# Substitutions in a nanobody against an Acinetobacter rudis thioesterase domain-containing protein

Target, a thioesterase domain-containing protein from Acinetobacter rudis: MFDLKQLPPIHYFLHGHELNWDTKTRVLKVNYVATQAMCNPRGHIEGGMLCAMLDDTMGILAALNQAERPATTVNLHMDFYRPCQIGVVHCIASFRKEGRKILNLHSEAWQDEKMIASVDAAFLLL

Starting nanobody (the binder), numbered sequentially along the chain: QVQLVESGGGLVQPGGSLRLSCVASGFTISSYSMNWFRQAPGKEREFVAGVVYSIDFIYYADSVKGRFTVSRDDAKNTVYLQMNSLKPEDTGVYYCKREDLNFPSYLWGQGTQVTVSS

Computed backbone of the complex, before any changes:
């Protein structure tokens, strides 16, 4: 059984906190902190760092699949809508499809009541 | 019934200090992420400093790092922003913000004016 109290090192590196797993809706929410260390030279949060936050959120959700099998990322497609600011990033993930071999996930990053990015991703059940 | 009230702003000379307070009512600050933002005339609100209680993490915007310090007093349900070595560029309205897991729900205070001027 996947243990929500002992998450991978990447989760803590990204300052993951306040994880909420809603077993009825099967929606996962995780907060992260975008810090100065994650900025490019122009002072903006690297898109790759935001992608890592969403991939971590989706990786946790994928591990909570109904078959209770390990899963690994196959692909992800990310759209950026707004710059990510230094501060708390609210991430939310849900299943689009829980197949026999492939999980299709959707996730969104939010700041200041606005969606700043979204990801569609596929995970392979191992 | 839940609210944030900022105070401690005022007029100060460059190089001076101010301590801002954000008093919370209707909830316990130690259970949330609390942030300071500021807004200069004609500009968008910008992040200043924050604290994530659950992981004991304090972080700052680059422009204030080393000059500003966030602290809290759980008994008074208050978050502080100690502002040292103030510059004219620090002028603006300072806001306290509570980050909530149940987005898009955010709680903002009404703000306190800080003016750094000769």
């Amino acid at each position: 059984m996947f243990d929500l109290k002992q998450l991978p090192p990447i989760h803590y590196f990204l300052h993951g906190h306040e994880l909420n797993w809603d077993t009825k809706t099967r929606v996962l929410k995780v907060n992260y902190v975008a810090t100065q260390a994650m900025c490019n030279p122009r002072g903006h949060i690297e898109g790759g760092m935001l992608c890592a936050m969403l991939d971590d959120t989706m990786g946790i959700l994928a591990a909570l699949n109904q078959a209770e099998r390990p899963a690994t990322t196959v692909n992800l497609h990310m759209d950026f809508y707004r710059p990510c600011q230094i501060g708390v990033v609210h991430c939310i993930a849900s299943f689009r499809k829980e197949g026999r071999k492939i999980l299709n996930l959707h996730s969104e990053a939010w700041q200041d009541e606005k969606m700043i990015a979204s990801v569609d991703a596929a995970f392979l059940l191992l | 019934q839940v609210q944030l009230v900022e105070s401690g702003g005022g007029l100060v000379q460059p190089g001076g200090s101010l301590r801002l307070s954000c008093v919370a009512s209707g909830f316990t600050i130690s259970s949330y992420s609390m942030n300071w933002f500021r807004q200069a005339p004609g500009k968008e609100r910008e992040f200043v400093a924050g604290v994530v209680y659950s992981i004991d993490f304090i972080y700052y915007a680059d422009s204030v790092k080393g000059r500003f310090t966030v602290s809290r007093d759980d008994a008074k349900n208050t978050v502080y922003l100690q502002m040292n070595s103030l510059k004219p560029e620090d002028t603006g309205v300072y806001y306290c913000k509570r980050e909530d897991l149940n987005f898009p729900s955010y709680l903002w205070g009404q703000g306190t004016q800080v003016t750094v001027s000769s």

All structures and effects on binding described here are computational predictions, not measurements.

Mutant 1. The binder's Ser33, in CDR1, lies in light contact with the target's His17, Glu18 and Val88. What does Ser33 to Asn do? Result: The substitution is predicted to be deleterious, and the starting design remains the running best. The mutant cannot be placed on the target with confidence. One possibility is that the larger amide does not fit the space that serine occupies.

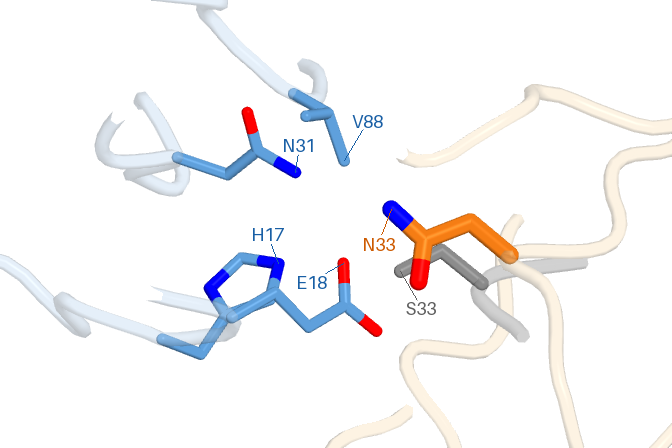
Ser33 to Asn, with the old side chain in gray, the new one in orange and the target's His17, Glu18, Asn31 and Val88 in blue. In every panel, a dashed line is a polar contact in that particular model; the discussion ignores those that don't recur across predictions.

Mutant 2. In CDR3, Tyr106 rests against the target's His90, Asp112 and Glu113 and hydrogen-bonds to the backbone of the two acidic residues. How does Tyr106 to Phe fare? Result: Predicted affinity rises, and this mutant becomes the running best. Phe106 keeps only the contact with Glu113, and the binder's Phe57 leaves target Val33. However, the binder's Asp100 gains a backbone hydrogen bond to target Asn31, and its Leu101 reaches target Leu19 and Lys29. The benefit may come from a resettling of CDR3 more than from the ring itself.

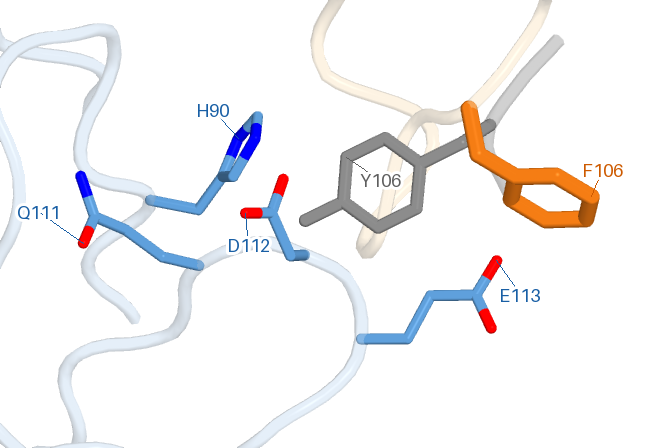
Tyr106 to Phe, beside the target's His90, Gln111, Asp112 and Glu113.

Mutant 3. Ser30, in CDR1, makes no consistent contact with the target. What follows from Ser30 to Arg? Result: The change is predicted to be neutral and is not kept. Arginine finds no lasting partner either, so its length and charge probably have little to act on here.

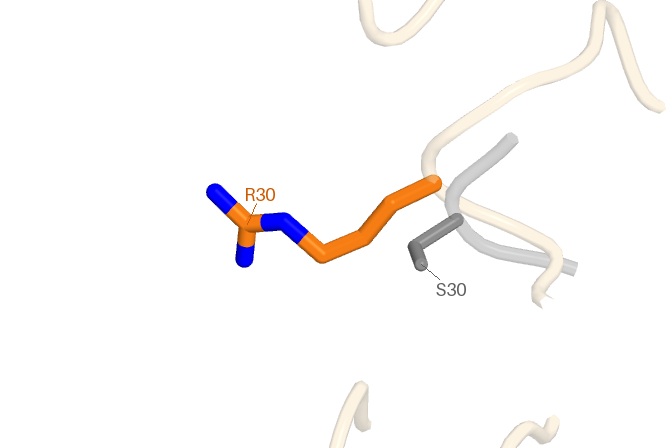
Ser30 to Arg, with no target residue near enough to be drawn.

Mutant 4. Glu99, in CDR3, lies against the target's Val88 and hydrogen-bonds to its His90. What is the effect of Glu99 to Thr? Result: The predicted effect is positive, and Thr99 joins Phe106 in the running best. Threonine only grazes those two target residues, while contacts shift around it. The binder's Ser54 gains a hydrogen bond to target Glu18, and Phe57 returns to target Val33. Leu101 takes over from Asp100 in making a backbone hydrogen bond to target Asn31. Leu101 also leaves target Leu19, and Ser33 loses a hydrogen bond to target His17. A shorter, uncharged side chain may let the binder's loops sit better against the target's strands.

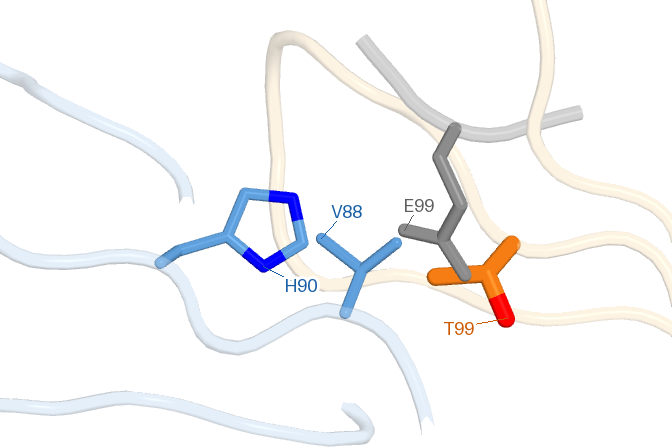
Glu99 to Thr, beside the target's Val88 and His90.

Mutant 5. The ring of Phe57, in CDR2, sits against the target's His15, Val33 and Thr35. What happens with Phe57 to Trp? Result: Predicted affinity falls sharply, so Phe57 stays. No reliable binding arrangement emerges. Both residues are aromatic, which suggests that the trouble is the size or shape of tryptophan's double ring.

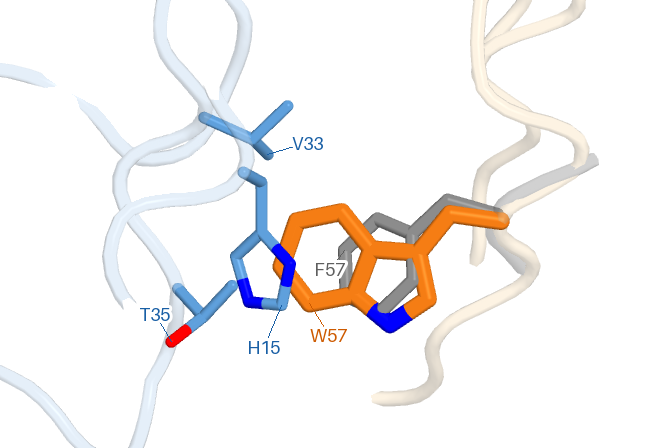
Phe57 to Trp, laid onto the earlier design's pose near the target's His15, Val33 and Thr35.

Mutant 6. Val52, also in CDR2, contacts His17 in a target loop. How does Val52 to Ile compare? Result: It is predicted to be strongly deleterious and is dropped. Ile52 keeps His17 and also reaches target Val33. Elsewhere, the binder's Asp62 loses its backbone hydrogen bond to target Gln36, and Pro104 loses touch with target Gln111. The extra carbon may nudge the whole binder out of position, costing more than the new local contact provides.

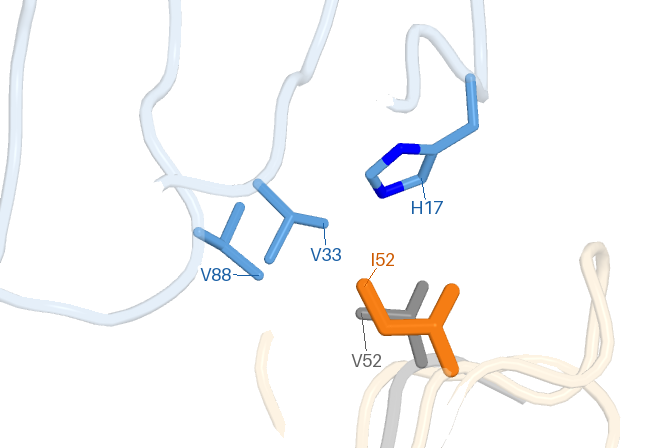
Val52 to Ile, beside the target's His17, Val33 and Val88.

Mutant 7. Tyr59, in CDR2, covers the target's Val33, Thr35 and Ile86. What does Tyr59 to Arg do? Result: The predicted effect is strongly negative, and the running best keeps Tyr59. The model finds no convincing complex. This largely nonpolar patch probably suits a flat ring better than a flexible, charged side chain.

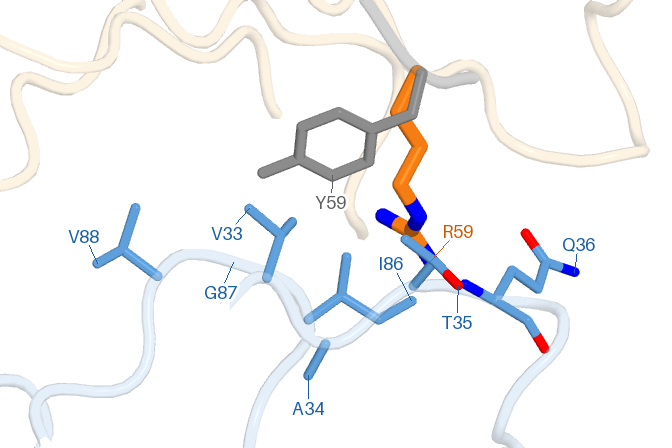
Tyr59 to Arg, laid onto the earlier design's pose near the target's Val33, Thr35, Ile86 and Gly87.

Mutant 8. In the running best, the binder's Ser33 only brushes the target's Val88. What comes of Ser33 to Met? Result: Predicted affinity drops steeply, and the substitution is discarded. The binder's placement becomes uncertain. Methionine could in principle make a hydrophobic contact with valine, but as with asparagine, there may be too little room.

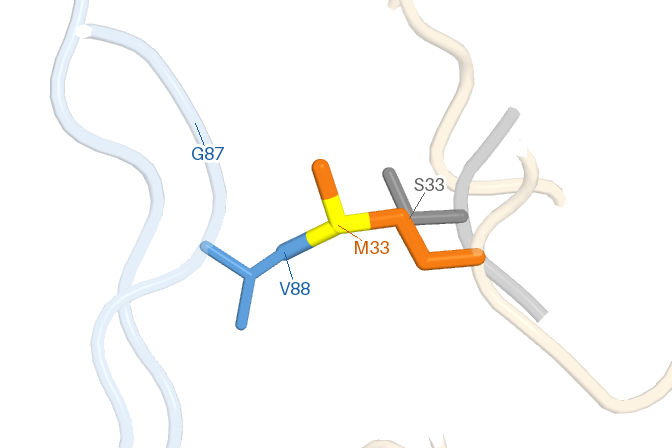
Ser33 to Met, beside the target's Gly87 and Val88.

Mutant 9. The same Ser33, at the edge of target Val88, is the site of the next substitution. How does Ser33 to Leu fare? Result: This too is predicted to be strongly deleterious, and serine stays. Again there is no dependable model of the complex. A branched hydrophobic side chain seems no easier to accommodate than a flexible one.

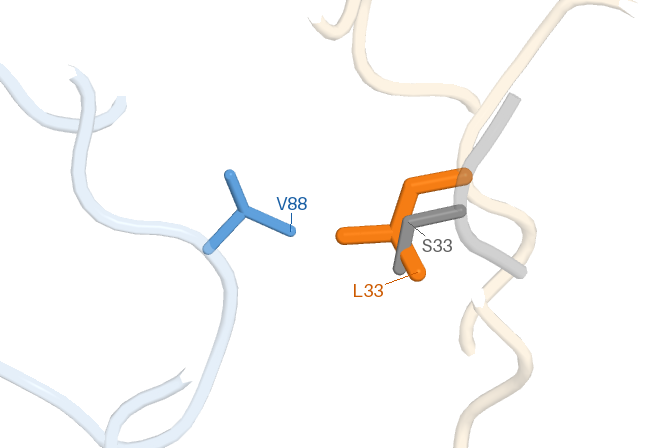
Ser33 to Leu, beside the target's Val88.

Mutant 10. Phe106, in CDR3, now rests against the target's Asp112. What is the effect of Phe106 to Tyr, which restores the starting residue? Result: The reversal is predicted to be beneficial and gives a new running best, differing from the start only by Thr99. Tyr106 contacts both Asp112 and Glu113 of the target, though its original hydrogen bonds are not seen. Phenylalanine is favored alongside Glu99 and tyrosine alongside Thr99, so the preference may depend on the rest of CDR3. Variation between predictions could also contribute.

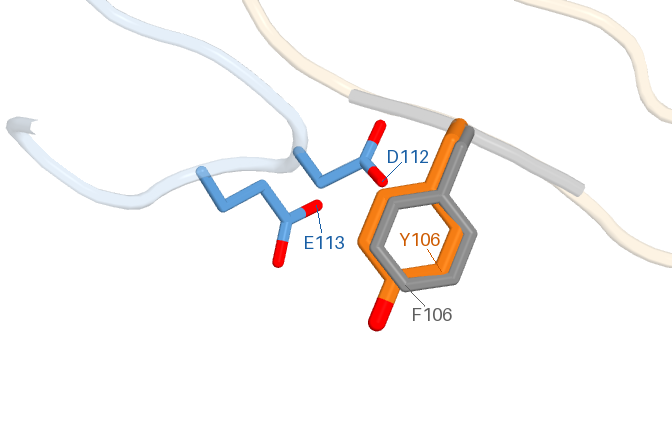
Phe106 to Tyr, beside the target's Asp112 and Glu113.

Mutant 11. Pro104, in CDR3, nestles against the target's His90, Trp110 and Glu113, and its backbone hydrogen-bonds to that of Glu113. What follows from Pro104 to His? Result: A large fall in affinity is predicted, so Pro104 is retained. His104 keeps only the His90 contact. Although the binder's Leu101 gains contact with target Val88, backbone hydrogen bonds are lost from Asp100 and Phe103 to target His90 and from Asp62 to target Gln36. Proline's compact, rigid ring probably both fits this spot and holds CDR3 in shape.

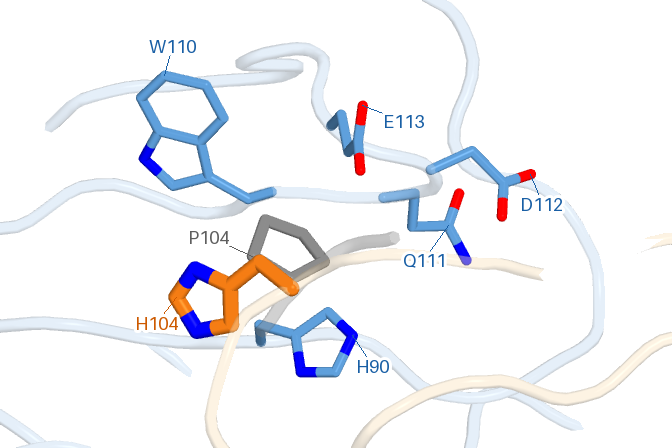
Pro104 to His, beside the target's His90, Trp110, Gln111, Asp112 and Glu113.

Mutant 12. Asn102, in CDR3, makes only glancing contact with the target's Lys29 and His90. What does Asn102 to Lys do? Result: Predicted affinity rises, and Lys102 joins Thr99 in the running best. Lysine skims the same target residues, so the contacts do not explain the gain. Attraction to the nearby target Glu18 is possible, but no salt bridge appears in this mutant.

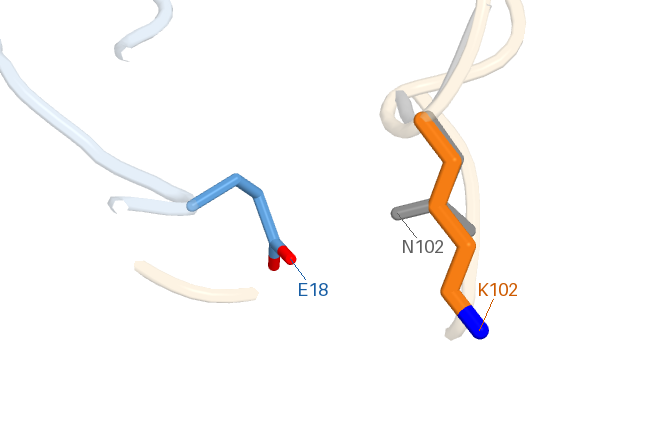
Asn102 to Lys, near the target's Glu18.

Mutant 13. Phe103, in CDR3, hydrogen-bonds through its backbone to the target's His90. What happens with Phe103 to Ser? Result: Predicted affinity is essentially unchanged, and the running best keeps Phe103. Ser103 makes the same backbone bond. The binder's Lys102 gains a salt bridge to target Glu18, while Ser105 loses contact with target Glu113. Either these changes offset each other or, more simply, the backbone matters more than the ring here.

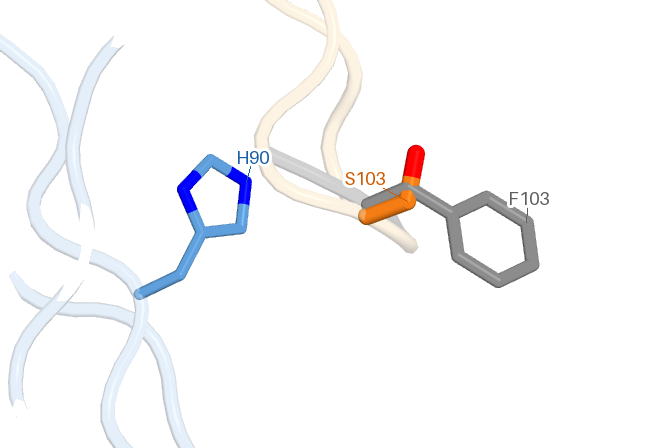
Phe103 to Ser, beside the target's His90.

Mutant 14. The binder's Val52 still lies against the target's His17. How does Val52 to Gln compare? Result: The predicted effect is strongly negative, and valine stays. The mutant has no well-defined position on the target. Polar glutamine and nonpolar isoleucine are both larger than valine, so limited space is the simplest shared explanation.

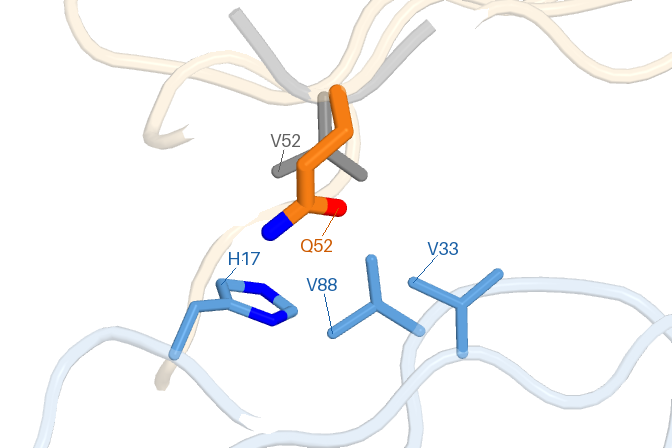
Val52 to Gln, laid onto the earlier design's pose near the target's His17, Val33 and Val88.

Mutant 15. Leu101, in CDR3, contacts the target's Glu18 and Val88 and makes a backbone hydrogen bond to its Asn31. What is the effect of Leu101 to Tyr? Result: Predicted affinity falls a long way, and the substitution is not kept. Tyr101 retains only the Glu18 contact. The binder's Asp100 and Phe103 lose their backbone hydrogen bonds to target His90, and Asp62 loses its own to target Gln36. The bulky ring probably lifts CDR3 away from the target's strands.

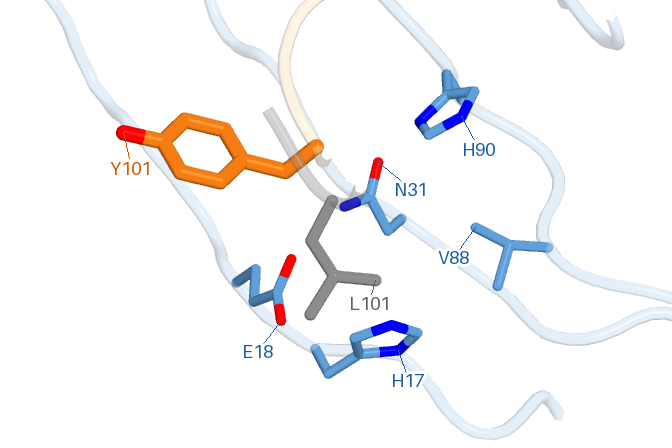
Leu101 to Tyr, among the target's His17, Glu18, Asn31, Val88 and His90.

Mutant 16. Leu101 remains beside the target's Glu18, Asn31 and Val88. What does Leu101 to Phe do? Result: It is predicted to be strongly deleterious, leaving the running best unchanged. No trustworthy bound structure is obtained. Since phenylalanine lacks tyrosine's hydroxyl, the ring itself is the likely problem in both mutants.

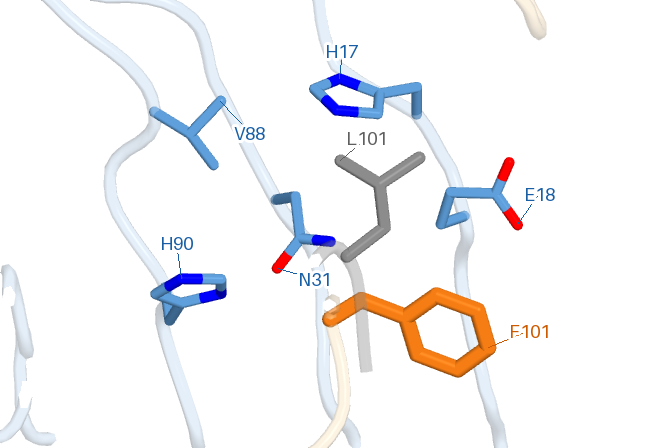
Leu101 to Phe, among the target's His17, Glu18, Asn31, Val88 and His90.

Mutant 17. Ser33, in CDR1, still makes slight contact with the target's Val88. How does Ser33 to Thr fare? Result: Predicted affinity falls steeply, and Ser33 is retained. The complex cannot be modelled with confidence, even though threonine keeps the hydroxyl and adds only a methyl group. All four replacements tried here are larger than serine, which suggests a tight limit on size, either at the interface or within the binder.

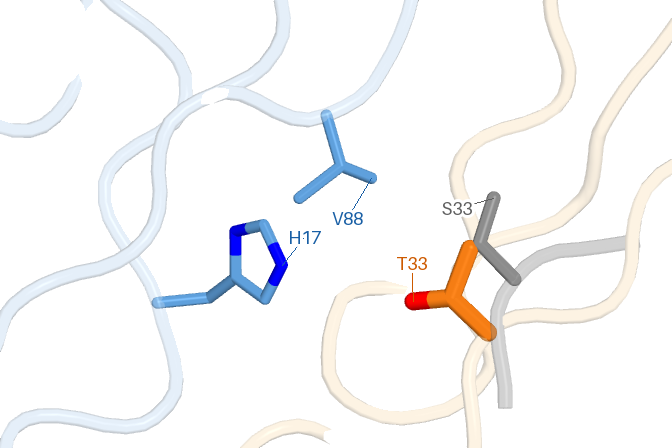
Ser33 to Thr, beside the target's His17 and Val88.

The best design overall is mutant 12, which carries Glu99 to Thr and Asn102 to Lys, with Tyr106 back in place. Its predicted binding is far better than that of the starting design, and its interface is modelled with confidence.

Final sequence: QVQLVESGGGLVQPGGSLRLSCVASGFTISSYSMNWFRQAPGKEREFVAGVVYSIDFIYYADSVKGRFTVSRDDAKNTVYLQMNSLKPEDTGVYYCKRTDLKFPSYLWGQGTQVTVSS

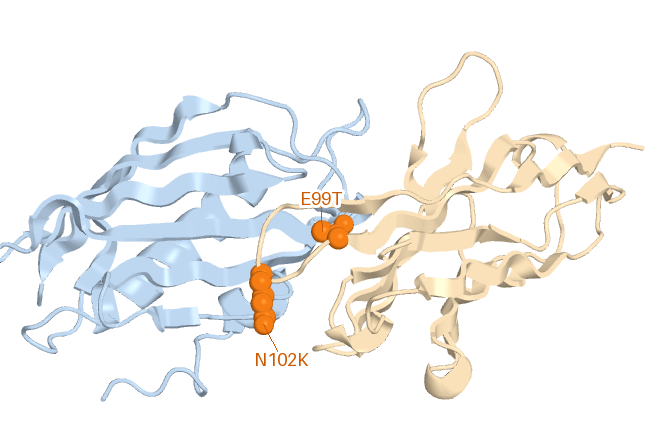
The whole final complex, with the target in pale blue, the binder in pale orange and the side chains that differ from the start as orange spheres.

Against this target, the predictions favor a CDR3 that lies close to the strands, with backbone hydrogen bonds from the binder's Asp100 and Phe103 to target His90 and from Leu101 to target Asn31. They favor leucine over an aromatic ring at binder position 101, and proline at 104 against the target's His90, Trp110 and Glu113. Short, uncharged threonine is preferred to glutamate at 99, and lysine to asparagine at 102. Both aromatic residues tried at 106 can contact the target's Asp112–Glu113 loop, with tyrosine preferred alongside Thr99. Positions 30 and 103 tolerate the substitutions tried.

In CDR2, the predictions favor compact Val52 against target His17, and the single rings of Phe57 and Tyr59 over the patch formed by the target's His15, Val33, Thr35 and Ile86. The modelled interface also includes the binder's Phe47 against target Ile86, Ser54 bonded to target Glu18, Ile55 against target His15 and His17, Asp62 bonded to target Gln36, and Lys97 in a salt bridge with target Asp112, although none of these binder positions is varied here. The changes the predictions argue against are larger side chains at binder positions 33, 52, 57 and 101, arginine in place of Tyr59, and histidine in place of Pro104.